The target is a DUF2188 domain-containing protein from Eubacteriales, or possibly one domain of it.

Target sequence: MPWTKKDYPDSMKNLEESVRNKAIEIANRLLEDDYDEGRAIPIAISQAKEWQDNRGGEAASEITHHLVPEGDKWVLKGKDNEERFEFETKEEAMEKADDLISEKKVKVMIHDSEGNFQKVR

Starting nanobody, numbered sequentially along the chain: QVQLQESGGGLVQAGGSLRLSCAASGRTFNIFAMGWYRQAPGKERELVATITTDGTTNYADSVRGRFTIARDNAKNTVYLQMNSLNPEDTAVYYCNALRIYLGSLLIKDYWGQGTQVTVSS

Predicted starting complex, target first:
């Protein structure tokens, strides 16, 4: 049963509204893949708090990489090192970007399929 | 890519204790939500205990108060301390690592090969 802004687990009641809404989104995504609620809800809360921490002012201080569409492909490229990875799908490129973020001190500017700025991670 | 290897299983008398370990290789452990599952012969695999990246734990009702999950990110290892074991705990125990890519909401998980726990009466 999908959660909503008006019908969410009690464990989310004290979260700040934007964090709670993100936790609901993540929990529903995990339920779509048939994970138990007992696993899905704690993960969603943990990941929503991490999401909130990453979107603060520090997240935008220095962009090191860009994720852009180029032709039929998606490219993750570095600013100063000409580091370049090509992928067939945005999903694959996002996986690599998330790996870099978790392993290195990088900031990634993400573009939509039309090449416009979408967000920084 | 991450590889998971369980250890610590074996034969134990009812009322006894065992400590399972799950060592992760290939990637930084701290990005994974970790879980223990078990599967007895002829039964479906069931969730036993989980621990999020920020350390929040959850347990199946059948093991609450007897089992404890803990993680050591410096050693890339998650543990399951099992106390007051009974024959119904007999199963193959599997370690699971789960990551959510927040940009795409892609979910990836990885399984260990399992370790046998046998509790004799």
């Amino acid at each position: 049963m999908p959660w909503t802004k008006k019908d969410y687990p009690d464990s989310m009641k004290n979260l700040e509204e934007s964090v709670r809404n993100k936790a609901i989104e993540i929990a529903n995504r995990l339920l779509e893949d048939d994970y138990d609620e007992g696993r899905a809800i704690p993960i969603a809360i943990s990941q929503a708090k991490e999401w909130q921490d990453n979107r603060g002012g520090e997240a935008a201080s220095e962009i090191t990489h860009h994720l852009v569409p180029e032709g039929d492909k998606w490219v993750l490229k570095g600013k100063d090192n000409e580091e370049r990875f090509e992928f067939e799908t945005k999903e694959e490129a996002m996986e690599k970007a998330d790996d870099l973020i978790s392993e290195k001190k990088v900031k990634v500017m993400i573009h939509d399929s039309e090449g416009n700025f979408q967000k920084v991670r | 890519q991450v590889q998971l290897q369980e250890s610590g299983g074996g034969l134990v008398q009812a009322g006894g204790s065992l400590r399972l370990s799950c060592a992760a290789s290939g990637r930084t452990f701290n990005i994974f939500a970790m879980g223990w599952y078990r599967q007895a012969p002829g039964k479906e695999r069931e969730l036993v205990a989980t621990i999020t990246t920020d350390g929040t734990t959850n347990y199946a009702d059948s093991v609450r108060g007897r089992f404890t999950i803990a993680r050591d990110n410096a050693k890339n290892t998650v543990y399951l301390q099992m106390n007051s074991l009974n024959p119904e705990d007999t199963a193959v125990y599997y370690c699971n690592a789960l990551r959510i890519y927040l940009g795409s909401l892609l979910i990836k998980d990885y399984w260990g090969q399992g370790t046998q726990v046998t509790v004799s009466s």

Every structure here is a prediction, and every binding outcome is computed from those structures rather than measured.

What's the verdict on Lys108→Asp? Favourable: predicted binding improves. In the binder's CDR3 loop, Lys108 forms a salt bridge with target Glu95. With the charge reversed, the pose shifts and Asp108 pairs with target Lys77, despite lying near the like-charged Glu70. Binder Arg27 loses its salt bridge to target Asp99, while binder Thr28 gains contact with target Pro69 and Glu114. The benefit may come from the new pose as a whole. This variant becomes the incumbent, the design that further substitutions are made on and compared with.

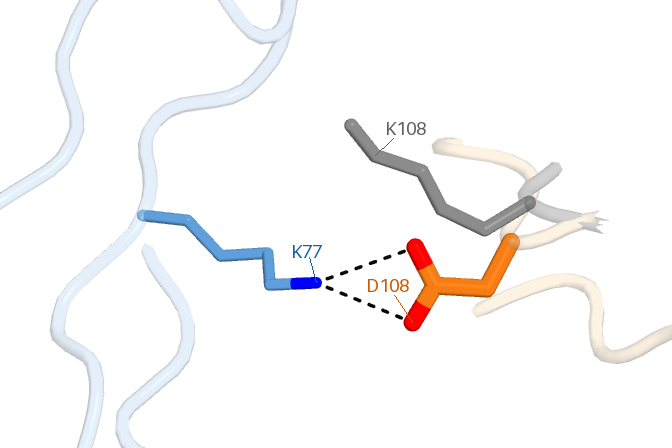
Lys108→Asp near target Lys77, with the old binder laid onto the new pose, the old side chain gray, the new one orange and target residues blue. Each close-up shows one of several predicted models, with close polar atoms joined by dashes; the text follows the consensus of the predictions, so the two can differ.

Would the Ile100→His variant bind more tightly or more loosely than the incumbent? Far more loosely, by prediction. Ile100 in CDR3 nestles against the target's helical Ile26, Arg29 and Leu30, and its backbone hydrogen-bonds to target Gln47. With histidine, no reliable complex emerges. A polar ring is probably a poor match for this largely greasy patch, and Ile100 stays.

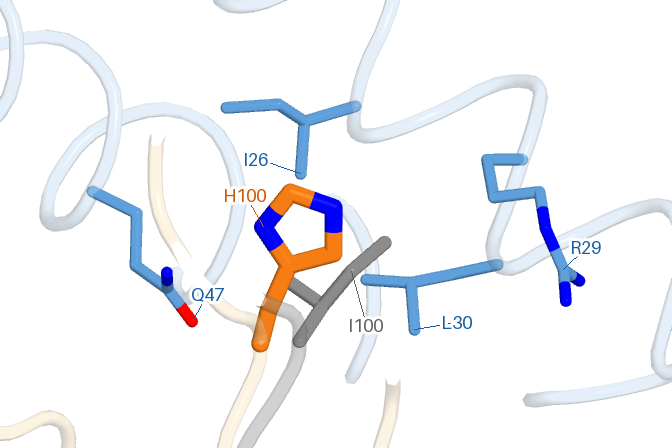
Ile100→His laid onto the earlier design's pose, with target Ile26, Arg29, Leu30 and Gln47.

Is binding worse or better with Arg27→Lys? Neither; predicted binding is about the same. In the shifted pose, this CDR1 arginine only grazes the target around Pro69, Gly71, Trp74, Ser113 and Glu114, and lysine just brushes the last two. Exchanging positive side chains at the rim seems to matter little, so the incumbent stands.

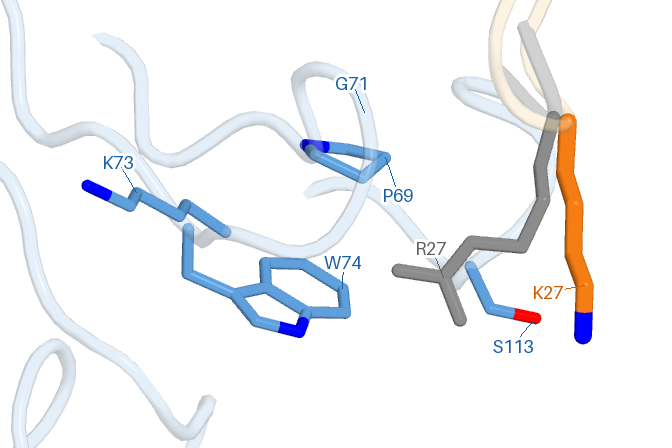
Arg27→Lys beside target Pro69, Gly71, Lys73, Trp74 and Ser113.

Does Thr50→Ile improve binding? No, it is predicted to be roughly neutral. Thr50 in CDR2 rests against target Arg39 and hydrogen-bonds to it. Isoleucine gives up that bond but reaches target Ile43. The backbones of binder Ala33 and Met34 also let go of Arg39, while framework Tyr37 gains hydrogen bonds to it and to target Asp36. Gains and losses appear to cancel, and threonine is kept.

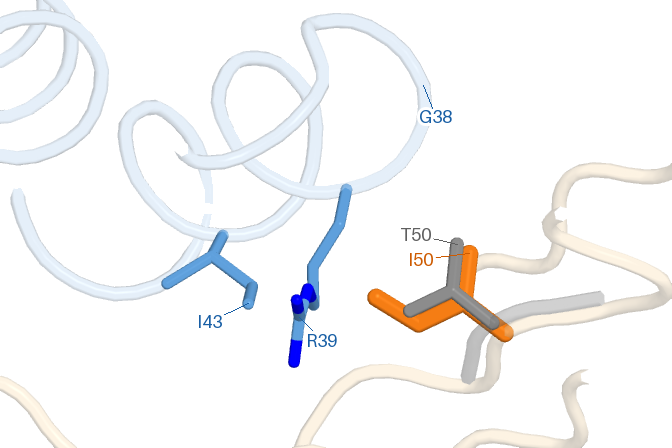
Thr50→Ile with target Gly38, Arg39 and Ile43.

What would you predict for target engagement after Asp109→Leu? Probably much weaker engagement. Asp109 in CDR3 lies against target Tyr35 and hydrogen-bonds to it, whereas the leucine variant finds no dependable pose. Leucine is similar in size but cannot accept a hydrogen bond, which suggests that the polar contact matters. Aspartate remains.

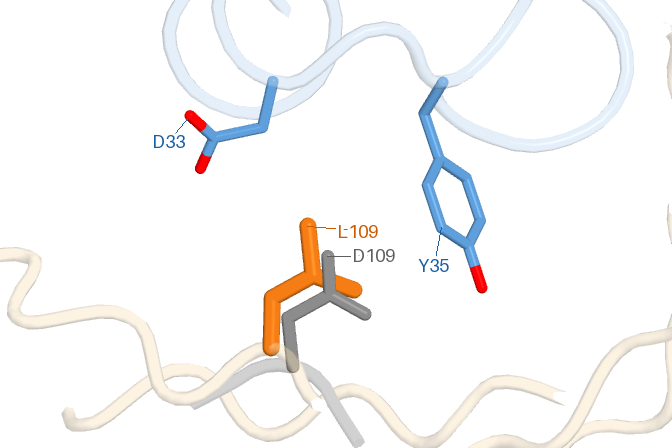
Asp109→Leu near target Asp33 and Tyr35.

Does Arg27→His + Asn58→Met + Leu98→Trp raise, lower or preserve binding? It lowers predicted binding sharply. In the incumbent, Arg27 is peripheral, Asn58 in CDR2 hydrogen-bonds to the backbone of target Gly38, and Leu98 in CDR3 sits among target Tyr35, Arg39 and Ile43. The variant cannot be placed with confidence and is dropped. Tryptophan may overfill the leucine's niche, but the three substitutions cannot be judged separately.

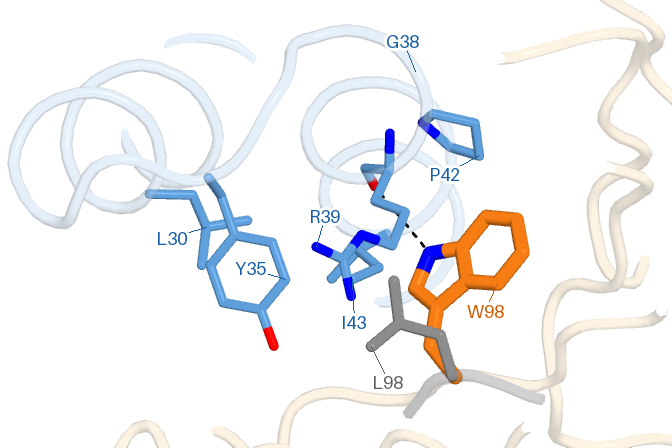
Leu98→Trp among target Leu30, Tyr35, Gly38, Arg39, Pro42 and Ile43.

What's the verdict on Leu98→Asn? Strongly unfavourable, with much weaker predicted binding. Again no trustworthy pose is found, this time from a single substitution. Asparagine puts a polar amide where leucine meets the ring of target Tyr35, the stem of Arg39 and Ile43. The niche seems to need a nonpolar occupant, and Leu98 is retained.

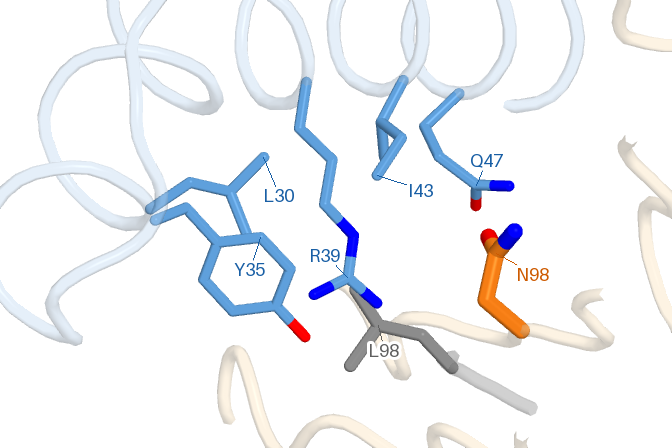
Leu98→Asn among target Leu30, Tyr35, Arg39, Ile43 and Gln47.

Would Arg27→Glu + Leu105→Val + Asp109→Gly bind more tightly or more loosely than the incumbent? More loosely, in the model. Glu27 comes up against the like-charged target Glu70. In CDR3, Val105 touches target Glu25 and Arg29 but lacks leucine's backbone hydrogen bond to Arg29, and Gly109 loses the hydrogen bond to target Tyr35. CDR1 also loses contact with target Pro69 and Asn116. Any of these could contribute, and none of the substitutions is kept.

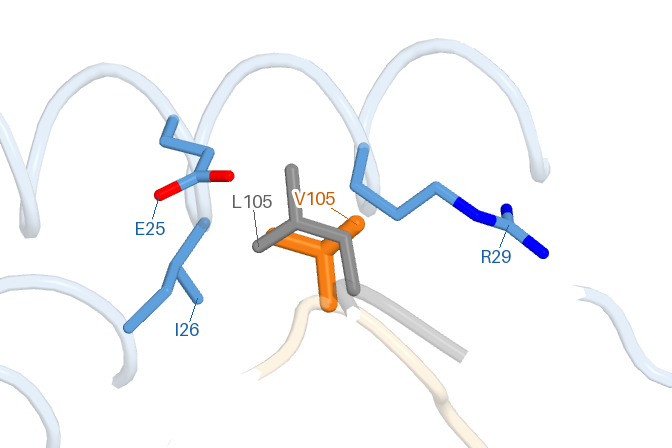
Leu105→Val beside target Glu25, Ile26 and Arg29.

Is binding worse or better with Ile107→Lys? Worse, according to the prediction. Ile107 in CDR3 fits against target Arg29, Leu30, Asp33 and Tyr35. Lysine forms a salt bridge with Asp33 and still touches Tyr35, but leaves Arg29 and Leu30, and binder Ile100 slips off target Ile26. The charge pair apparently cannot repay the lost nonpolar contact, so isoleucine stays.

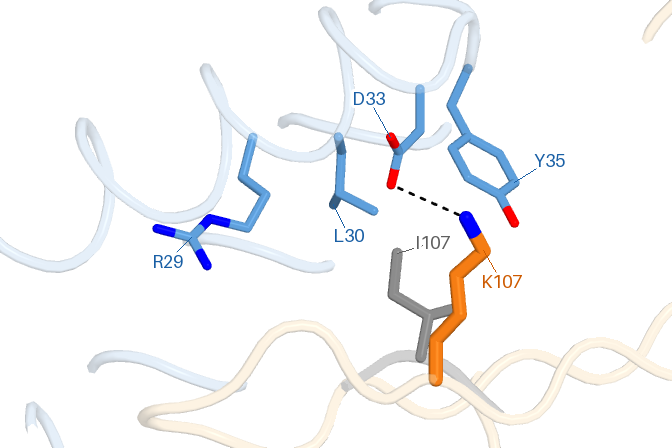
Ile107→Lys with target Arg29, Leu30, Asp33 and Tyr35.

Does Gly35→Asp + Asp54→Gln + Asn58→Tyr improve binding? No, it makes predicted binding worse. At the end of CDR1, Asp35 forms a salt bridge with target Arg39, which glycine hardly reaches, but the backbones of binder Ala33 and Met34 lose their bonds to that arginine. In CDR2, Gln54 and Tyr58 merely touch target Ser46 and Gly38, where their predecessors made hydrogen bonds. The cost cannot be assigned to one substitution, and the incumbent holds.

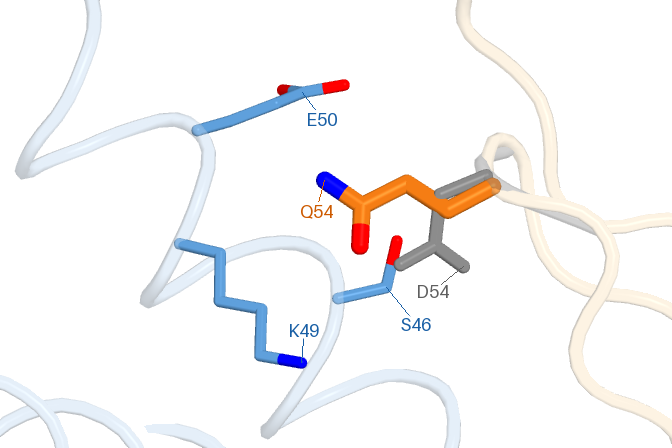
Asp54→Gln near target Ser46, Lys49 and Glu50.

How would you expect Asn58→Gln to affect target engagement? Probably with little change. The longer side chain trades the hydrogen bond to the backbone of target Gly38 for contact with target Pro42. That bond therefore looks replaceable, although with nothing gained the design keeps asparagine.

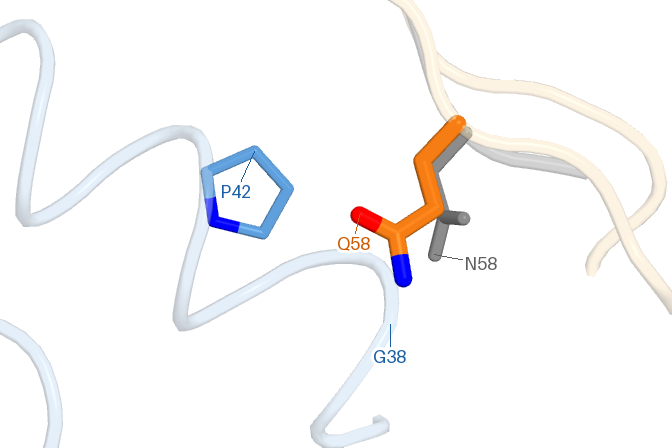
Asn58→Gln beside target Gly38 and Pro42.

Does Leu106→Phe raise, lower or preserve binding? It is predicted to lower it. Leu106 in CDR3 leans on Lys77 in a target strand, and phenylalanine keeps that contact while adding target His66. Elsewhere, however, binder Gln1, Thr28 and Asn30 lose their contacts with target Glu70, Pro69 and Asn116, respectively. The larger ring may nudge the binder out of position, and it is not adopted.

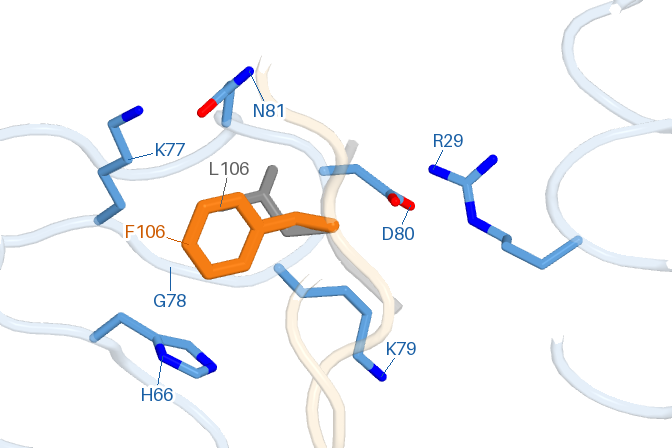
Leu106→Phe with target Arg29, His66, Lys77, Gly78, Lys79, Asp80 and Asn81.

What's the verdict on Thr50→His? Neutral, with predicted binding essentially unchanged. Histidine still lies against target Arg39 but hydrogen-bonds to the backbone of target Gly38 instead. Binder Tyr37 gains a bond to Arg39 as Met34 loses one. Threonine, isoleucine and histidine all fare similarly, perhaps because neighbouring binder residues can hold the arginine in several ways. Thr50 stays.

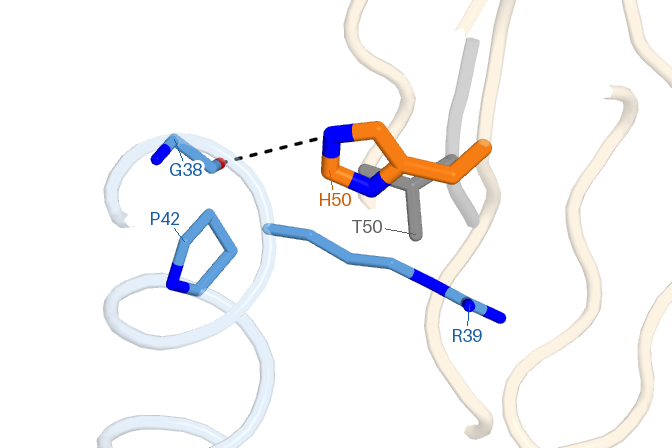
Thr50→His with target Gly38, Arg39 and Pro42.

Would the Gly35→Gln variant bind more tightly or more loosely than the incumbent? The prediction is more loosely. Glutamine presses against target Arg39, which loses its hydrogen bonds to binder Thr50 and the backbones of Ala33 and Met34, despite gaining one to Tyr37. The variant containing Asp35 lost the same backbone bonds. Glycine probably leaves room for the arginine to settle, and it is retained.

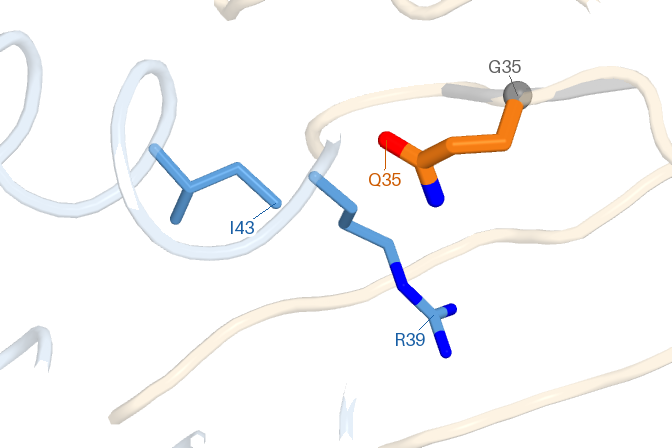
Gly35→Gln near target Arg39 and Ile43.

Is binding worse or better with Leu102→Ser? Better, as modelled. Leu102 in CDR3 contacts target Ile26 and Trp51. Serine keeps Trp51, leaves Ile26 and gains a backbone hydrogen bond to target Lys22. Binder Arg99 now hydrogen-bonds to target Gln47, while binder Ile100 and Asp54 lose their bonds to target Gln47 and Ser46, respectively. These mixed changes do not clearly explain the gain, but this variant becomes the incumbent.

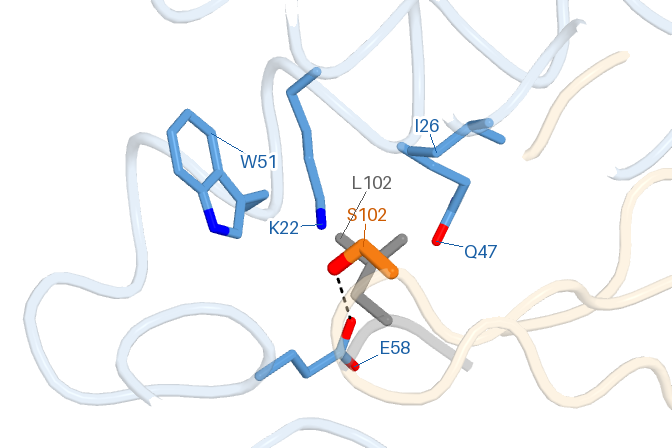
Leu102→Ser with target Lys22, Ile26, Gln47, Trp51 and Glu58.

Does Ile31→Val + Ser102→Leu + Ser104→Thr improve binding? Yes, it is predicted to. The restored Leu102 sits differently, against target Gln47, Glu50 and Trp51, with a backbone hydrogen bond to target His66. Thr104, also in CDR3, keeps serine's bond to His66 and adds close contact with it and with target Ile63, Thr64 and Lys79. Val31 in CDR1 touches target Asn116 as well as Gly115. Binder Arg99 leaves target Gln47 and Glu50 to bond with His111 and the backbone of Gly115.

CDR3 seems to settle more fully against the target's strands, though no single substitution can be credited. All three pass into the new incumbent.

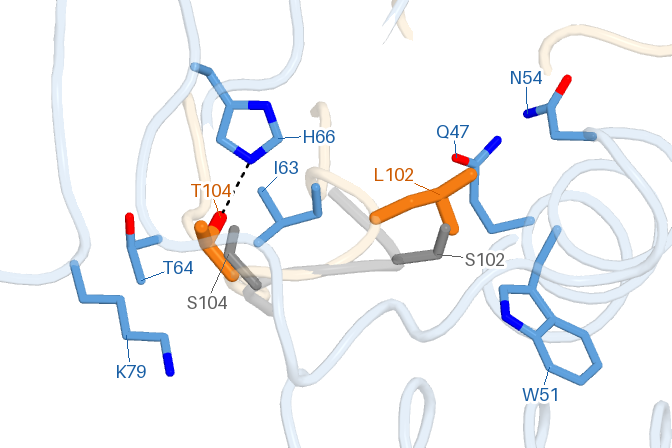
Ser102→Leu + Ser104→Thr with target Gln47, Trp51, Asn54, Ile63, Thr64, His66 and Lys79.

What do you predict Thr28→His + Arg99→Leu + Tyr101→Lys does to target engagement? It probably weakens it greatly. In the incumbent, Thr28 touches target Pro69 and Glu114, Arg99 bonds to target His111 and Gly115, and Tyr101 lies across target His66, Val68, Lys77 and His111. The variant yields no credible pose and is set aside. Leucine cannot make arginine's side-chain bonds, and lysine may be repelled by Lys77, but their separate effects are unknown.

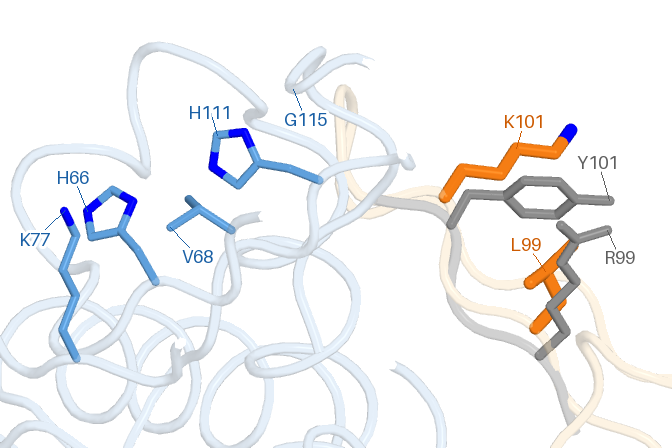
Tyr101→Lys + Arg99→Leu with target His66, Val68, Lys77, His111 and Gly115.

Does Thr52→His raise, lower or preserve binding? It lowers it, in the prediction. Thr52 in CDR2 fits against Pro42, Ile43 and Ser46 on a target helix, and histidine keeps only Ile43. Binder Thr53 loses its hydrogen bond to Ser46, and binder Met34 and Thr50 lose theirs to target Arg39. The ring is probably too bulky for this close approach, so threonine stays.

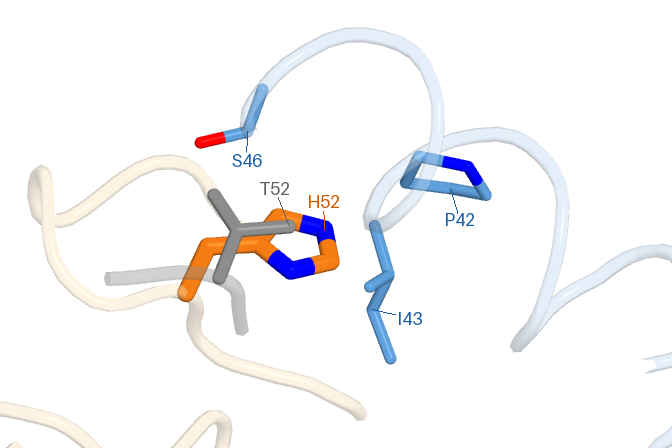
Thr52→His against target Pro42, Ile43 and Ser46.

The best design overall is the one reached with Ile31→Val + Ser102→Leu + Ser104→Thr. Because position 102 returns to leucine, it differs from the start by Ile31→Val + Ser104→Thr + Lys108→Asp. Its modelled interface is confident, and its predicted binding is far better than the starting nanobody's.

Final sequence: QVQLQESGGGLVQAGGSLRLSCAASGRTFNVFAMGWYRQAPGKERELVATITTDGTTNYADSVRGRFTIARDNAKNTVYLQMNSLNPEDTAVYYCNALRIYLGTLLIDDYWGQGTQVTVSS

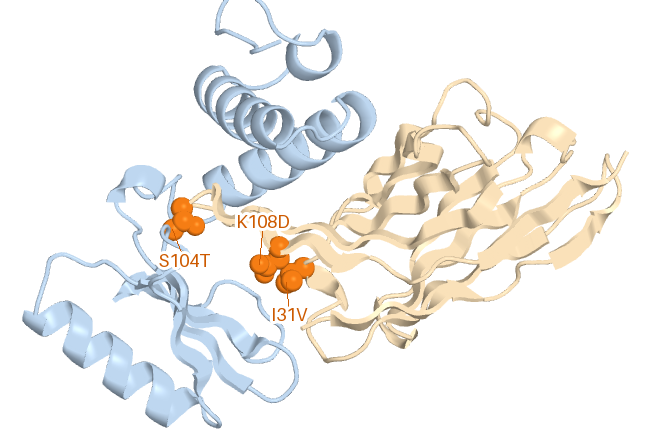
The whole final complex, with the target pale blue, the binder pale orange and the side chains that differ from the start as orange spheres.

Against this target, the predictions favour nonpolar, aliphatic side chains at binder positions 98, 100 and 107, covering the patch formed by target Ile26, Arg29, Leu30, Tyr35 and Ile43. They favour Asp109 as a hydrogen-bond partner for target Tyr35, and aspartate over lysine at 108, near target Lys77. Small residues suit the approach to the helix bearing Arg39: glycine at binder position 35 and threonine at 52. On the target's strands and nearby loop, the best model uses binder Arg99 and Thr104 for hydrogen bonds and Tyr101 for broad aromatic contact, although these were never tested singly.

Binder positions 50 and 58 tolerate some variation, 27 accepts lysine, and the preference at 102 may depend on its neighbours. The predictions argue against polar or charged replacements on the nonpolar patch, leucine at 109, and extra bulk at 35, 52 or 106, even when the new side chain adds a contact or a salt bridge of its own.